# A nanobody against a KilA-N DNA-binding domain-containing protein

The starting design is this nanobody (VHH): QLQLVESGGGLVQAGGSMRLSCAASRNDIIMLMGWHRQAPGKQRELVAKIFVRRASYADSVKGRFTISRDNTKNTVYLQMNSLKVEDTAVYYCAADDEEYDGPYWGQGTQVTVSS

Its target, possibly a single domain of a KilA-N DNA-binding domain-containing protein from Gammaproteobacteria, is: MPAVEPILFAGVETLSLRQLDELNKLPKGTSFRWFKACVDQLHEGRDYHYLPADEQAEFIEQLKRAGQVYATSRHLVLLTRSGYQQMRSRSQG

Co-folded model of the target and the binder:
Amino acid sequence: MPAVEPILFAGVETLSLRQLDELNKLPKGTSFRWFKACVDQLHEGRDYHYLPADEQAEFIEQLKRAGQVYATSRHLVLLTRSGYQQMRSRSQG
Amino acid sequence: QLQLVESGGGLVQAGGSMRLSCAASRNDIIMLMGWHRQAPGKQRELVAKIFVRRASYADSVKGRFTISRDNTKNTVYLQMNSLKVEDTAVYYCAADDEEYDGPYWGQGTQVTVSS
């Protein structure tokens, strides 16, 4: 049984903030707090993708049905490998 | 319990300019902030939003309005140029950290464009 199935977006594998909380066995909202703490040093497209609800509603609903994001999500942030690695290195500082 | 305080509205002649400001009562970055407007008898509509550093605009205001934010604060600005009578509305500041915190709305500020 896979621990977390990546979300394919824009040709790359990503993880949602829910999936990061689950992968790291953290309370809901922990990975979002880490993301906010370092977002000034992150680059959209390289480190994360922003999925606005008005442009990505059907895709977001599919992710909700699959349990890959929280049911209350209105828009999403998806982390790339680069984004996750930067979040991890800064949380260790 | 986020508070949004709007300022800068008022009366302006068509073709003129106006700048709206909205200050949030919180120290940490709010991921998504923006401006909506509501004209009498119409539904509230998105005007501009900014996620971190990415701005987007309603088609009706592209090239005339610019949203920006303070680098170190949760303050957003809406610079409105080449104003038209149809821009007349109550303008509302909005802030949203998704399911974690939000959405929040300001009290609204009236913008009136006279011909």

Numbering is sequential along each chain, with no antibody scheme. The binder's first loop, CDR1, lies against the target helix bearing Phe32, Phe35, Lys36 and Val39. CDR2 reaches target Glu44, Tyr50 and Asp54, while CDR3 meets the target loop from Tyr70 to His75.

All structures and binding effects here are computed, not measured. Each round is compared with the baseline, the best design so far.

## The helix face and its surroundings

Q: What does M31W/Y100L/G102D do?

A: It is predicted to be very harmful. Binder Met31 rests against target Phe32, Phe35, Lys36 and Val39, whereas tryptophan only grazes Lys36. Binder residue 100 also leaves target Phe32. Tryptophan may be too bulky, though it is not tested alone.

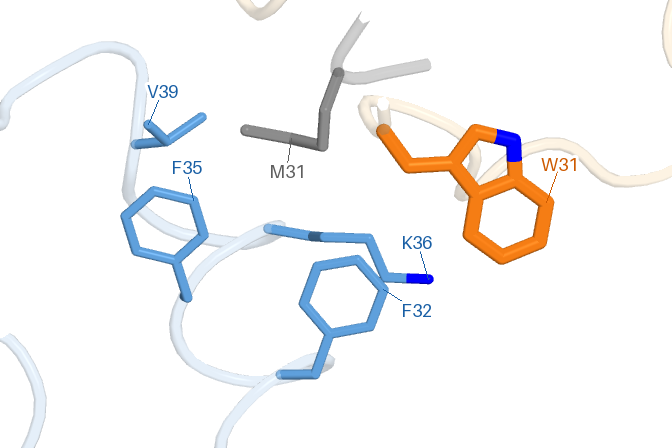
M31W beside target Phe32, Phe35, Lys36 and Val39, with the old side chain gray, the new orange and target residues blue. Throughout, dashed lines are the polar contacts of just the one model drawn; some don't hold up in repeat predictions, and the text doesn't count them.

Q: How does L32H/V52T/D96E/E99S fare?

A: The modelled interaction gets much weaker. No reliable placement emerges, so new contacts cannot explain why. The original residues touch target His75, Val39, Tyr70 and Thr72, and binder Asp96 forms a salt bridge with target Arg74.

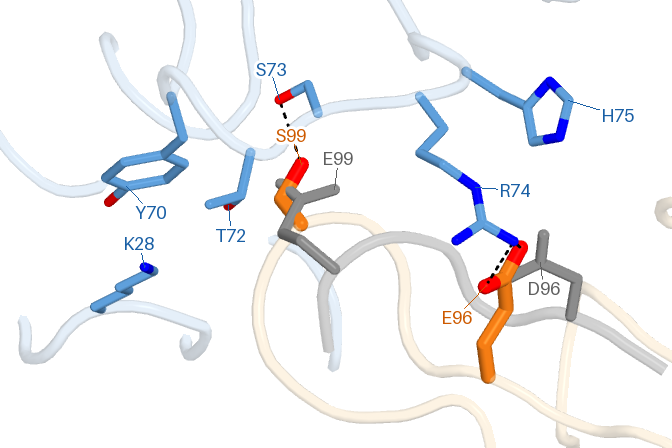
E99S and D96E near target Tyr70, Thr72 and Arg74.

Q: What about D28E/I29D/R54I/Y100F?

A: It is predicted to diminish binding sharply, leaving the binder's position uncertain. Plausible costs are losing binder Arg54's salt bridge to target Glu44 and putting a charge where binder Ile29 meets hydrophobic target Val39.

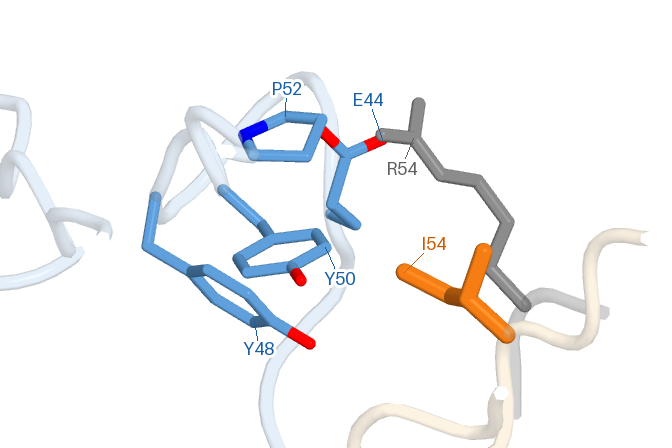
R54I near target Glu44, Tyr50 and Pro52.

## CDR3 and its neighbours

Q: What follows from E99L/D101G/G102V/P103L?

A: The modelled interaction gets stronger, and this becomes the baseline. Binder Glu99 lies against target Tyr70 and Thr72; leucine instead touches target Gly29 and makes a backbone hydrogen bond to Lys28. The other new residues make little contact, though they may reshape the loop.

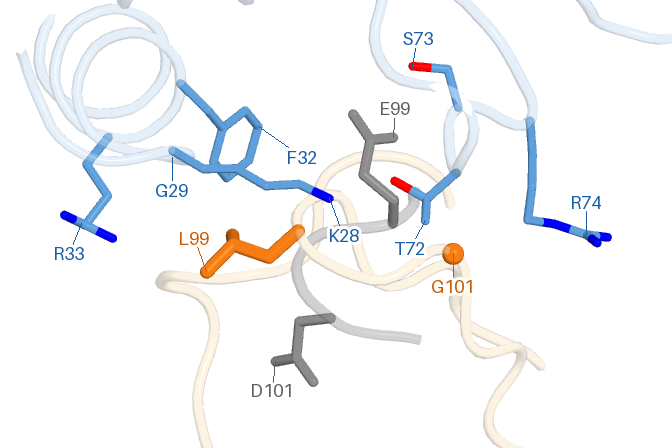
E99L and D101G among target Lys28, Gly29, Thr72 and Arg74.

Q: What does the lone reversal L99E do?

A: It is predicted to be harmful, so Leu99 stays. Glutamate gains a salt bridge to target Lys36 but gives up Lys28 and Gly29. Leucine apparently seats the loop better, and an added charge pair need not be a net gain.

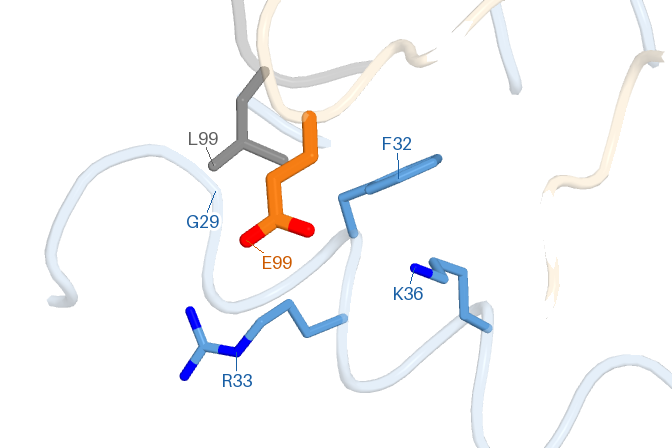
L99E beside target Gly29, Phe32, Arg33 and Lys36.

Q: How does D28T/L32G/Y100I/L103D compare?

A: Predicted binding falls steeply. Binder Asp103 pairs with target Arg74, but Gly32, having no side chain, loses leucine's contact with target His75. That lost packing may contribute.

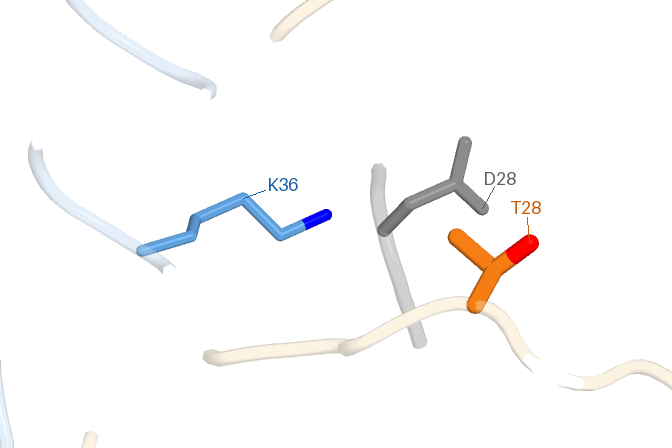
D28T next to target Lys36.

Q: And N27P/D28E/R53S/G101A?

A: This round is predicted to be very harmful. Binder Ala101 gains contact with target Tyr70 and Thr72, but Ser53 loses arginine's hydrogen bond to the target's Leu42 backbone, probably for lack of reach.

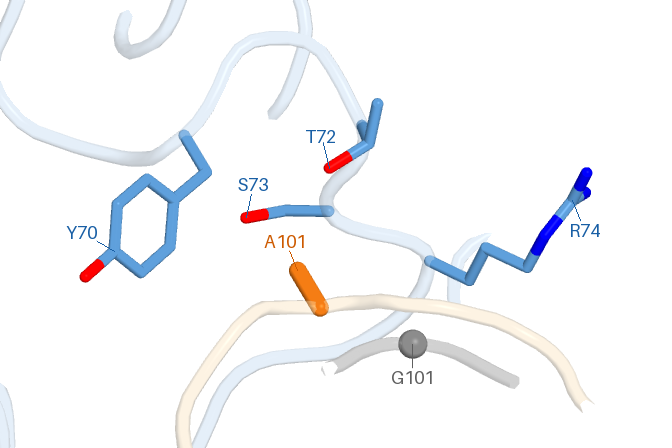
G101A by target Tyr70, Thr72 and Arg74.

Q: What happens with I29P/M31L/E98M?

A: It is predicted to boost binding, and all three changes carry forward. Binder Pro29 makes a backbone hydrogen bond to target Lys36, and binder Leu31 adds contact with target Phe35. Binder Met98 keeps glutamate's packing against target Phe32 and His75, adding a backbone bond to Ser73. An uncharged chain may suit those rings better, but no change is isolated.

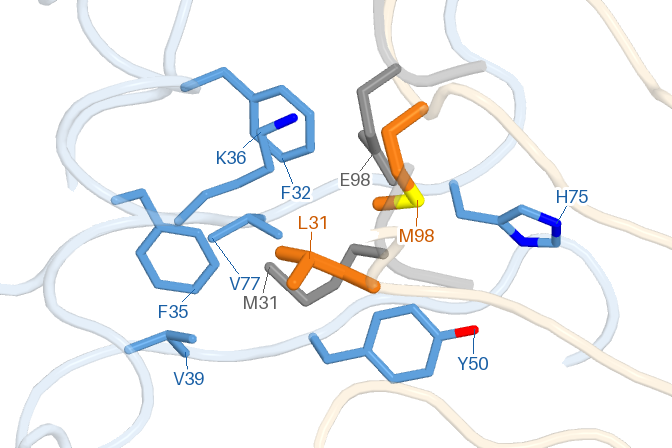
M31L and E98M among target Phe32, Phe35, Lys36 and His75.

Q: What is the effect of Y100E?

A: It is predicted to be harmless but no real gain, so Tyr100 stays. Tyrosine leans on target Lys28 and bonds to its backbone; glutamate forms a salt bridge with the same lysine, seemingly an even trade.

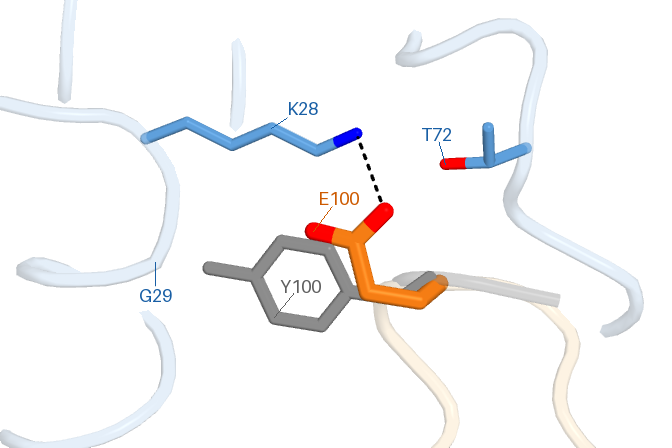
Y100E near target Lys28, Gly29 and Thr72.

## The aromatic patch and its polar rim

Q: What does I30A do?

A: It is predicted to be helpful and joins the baseline. Binder Ile30 has no lasting contact, whereas alanine nestles against target Phe32, Phe35 and Lys36, taking over both rings from binder Leu31. A small side chain probably lets CDR1 settle differently on the helix.

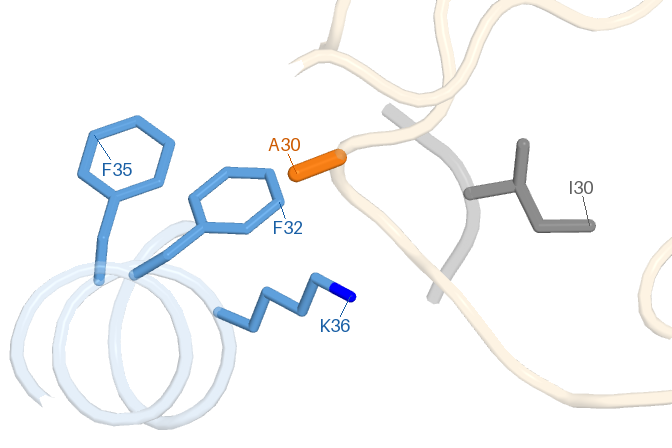
I30A by target Phe32, Phe35 and Lys36, with the old binder laid onto the new pose.

Q: How does R53A fare?

A: The modelled interaction gets weaker. Binder Arg53 hydrogen-bonds to the backbone of target Val39 and Leu42, while alanine holds no steady contact. A long hydrogen-bond donor appears to matter here.

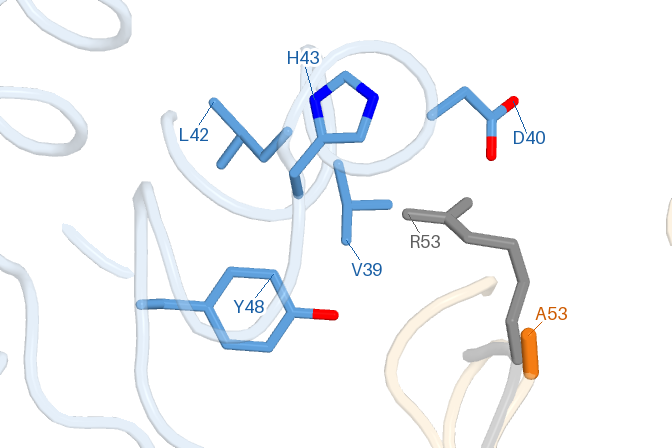
R53A near target Val39, Asp40 and Leu42.

Q: What comes of A30S/L32P/M98E/Y100K?

A: It is predicted to diminish binding greatly. Binder Met98 now touches target Phe32, Tyr50, His75, Leu76 and Val77; glutamate loses Tyr50 and Val77, perhaps because charge fits this largely hydrophobic patch poorly. Binder Lys100 loses contact with the like-charged target Lys28.

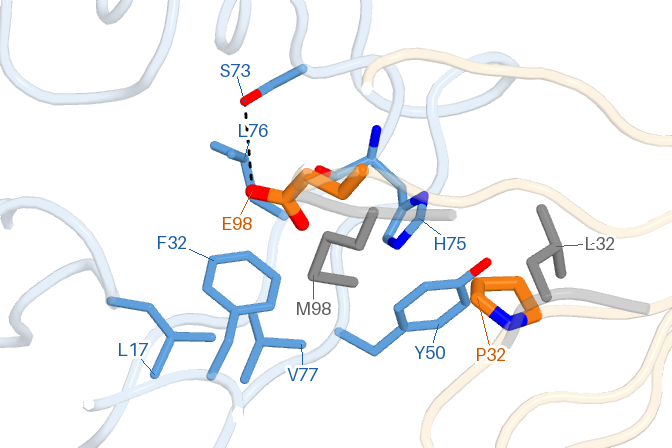
M98E and L32P among target Phe32, Tyr50, His75 and Val77.

Q: What about A30L/M98E/L99E/L103E?

A: The modelled interaction is far weaker. Binder Leu30 loses alanine's helix contacts, and the glutamates pack less widely than the hydrophobic residues they replace. A salt bridge from binder Glu99 to target Arg33 apparently cannot compensate.

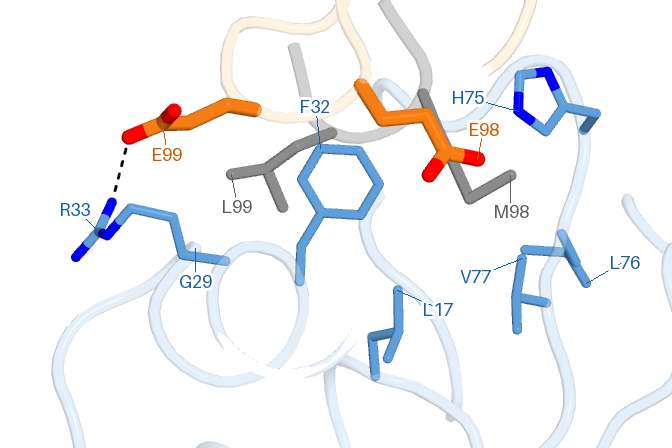
M98E and L99E beside target Phe32, Arg33 and His75.

Q: How does F51G/R54N/D96S/Y100E turn out?

A: It is predicted to be very harmful, with no dependable binding arrangement. The changes remove a ring lying against target Phe35, Tyr50 and Val77, plus salt bridges to target Glu44, Glu55 and Arg74. Any of these losses could matter.

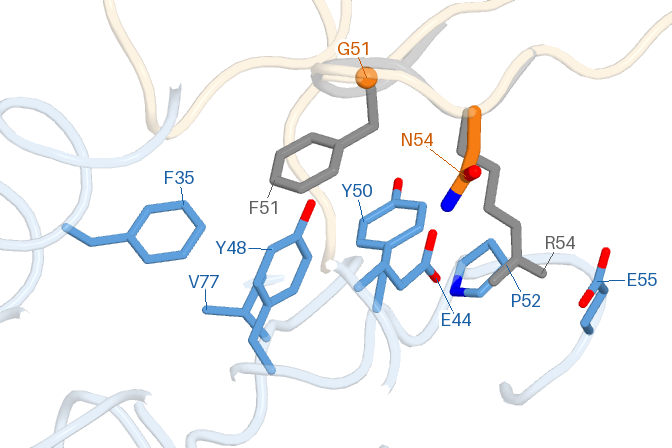
R54N and F51G near target Phe35, Glu44, Tyr50 and Glu55, with the variant laid onto the earlier design's pose.

Q: What does A30S do alone?

A: It is predicted to diminish binding. Serine touches the same target residues as alanine, but its hydroxyl may be unwelcome beside Phe32 and Phe35. Binder Arg53 also loses its bond to target Val39, and binder Met98 leaves target Tyr50.

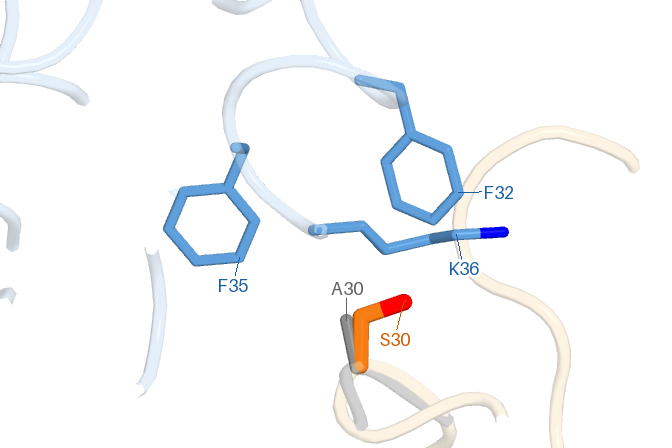
A30S against target Phe32, Phe35 and Lys36.

Q: And P29W/A30W/D96L/Y100Q?

A: Predicted binding drops sharply, and the binder cannot be placed with confidence. Tryptophans may crowd the helix where compact residues fit, while leucine cannot keep aspartate's salt bridge to target Arg74.

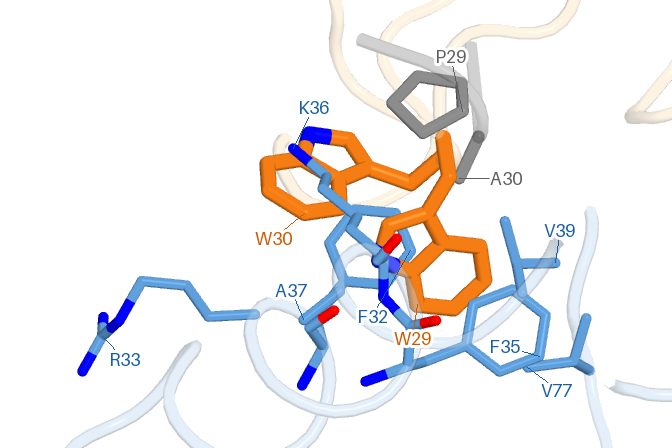
P29W and A30W by target Phe32, Phe35, Lys36 and Val39, with the variant laid onto the earlier design's pose.

Q: What results from R54N/D96Y/V102W/L103Q?

A: The modelled interaction gets much weaker. Without a trustworthy structure the cause is uncertain, but the charges that pair with target Glu44, Glu55 and Arg74 are again gone.

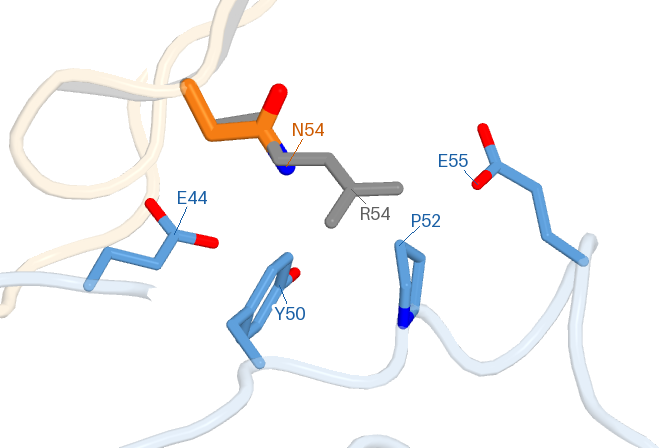
R54N near target Glu44, Tyr50, Pro52 and Glu55.

Q: How does A30I/F51M/R53Y/G101S compare?

A: It is predicted to be very harmful. Binder Ile30 loses the helix, and Met51 keeps target Tyr50 but not Phe35 or Val77. Binder Tyr53 merely brushes target Asp40, without arginine's backbone bonds. The losses at binder positions 30 and 53 echo the single changes there.

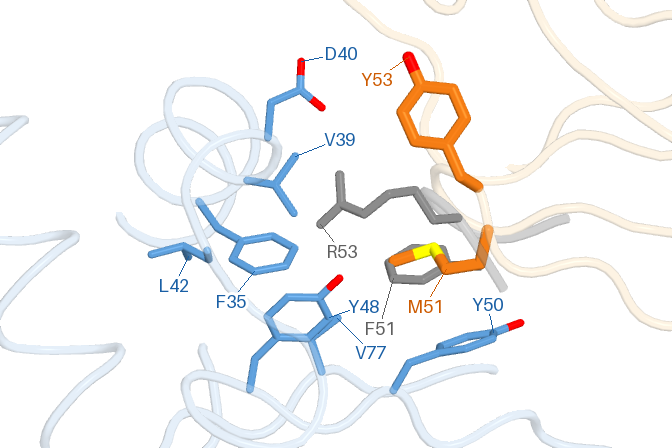
F51M and R53Y among target Phe35, Val39, Asp40, Tyr50 and Val77.

## The whole interface

The best design carries I29P/I30A/M31L/E98M/E99L/D101G/G102V/P103L. Its interface is confidently modelled, and it is predicted to bind far better than the start.

Its sequence is: QLQLVESGGGLVQAGGSMRLSCAASRNDPALLMGWHRQAPGKQRELVAKIFVRRASYADSVKGRFTISRDNTKNTVYLQMNSLKVEDTAVYYCAADDMLYGVLYWGQGTQVTVSS

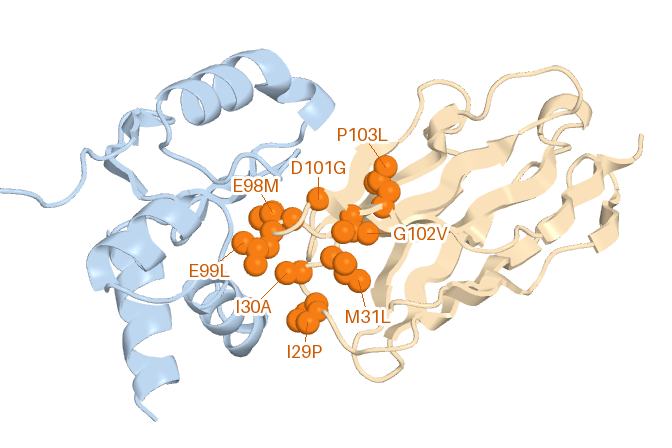
The final complex, with the target pale blue, the binder pale orange and side chains that differ from the start as orange spheres.

The predictions favor a hydrophobic centre. Single changes support a small nonpolar residue at binder position 30, against target Phe32 and Phe35, and leucine over glutamate at binder position 99. Grouped changes suggest keeping the binder's flexible Met98 and aromatic Phe51 against target Tyr50 and Val77, and its Leu32 against target His75.

Around that centre, they favor binder Arg53 reaching the target backbone, binder Arg54 pairing with target Glu44 and Glu55, and binder Asp96 pairing with target Arg74. Every round replacing Arg54 or Asp96 leaves placement uncertain, although neither is changed alone. Binder position 100 accepts tyrosine or glutamate.

The predictions disfavor bulky or polar residues at binder position 30, acids at 98 and 99, and stripping the charged side chains from 53, 54 and 96.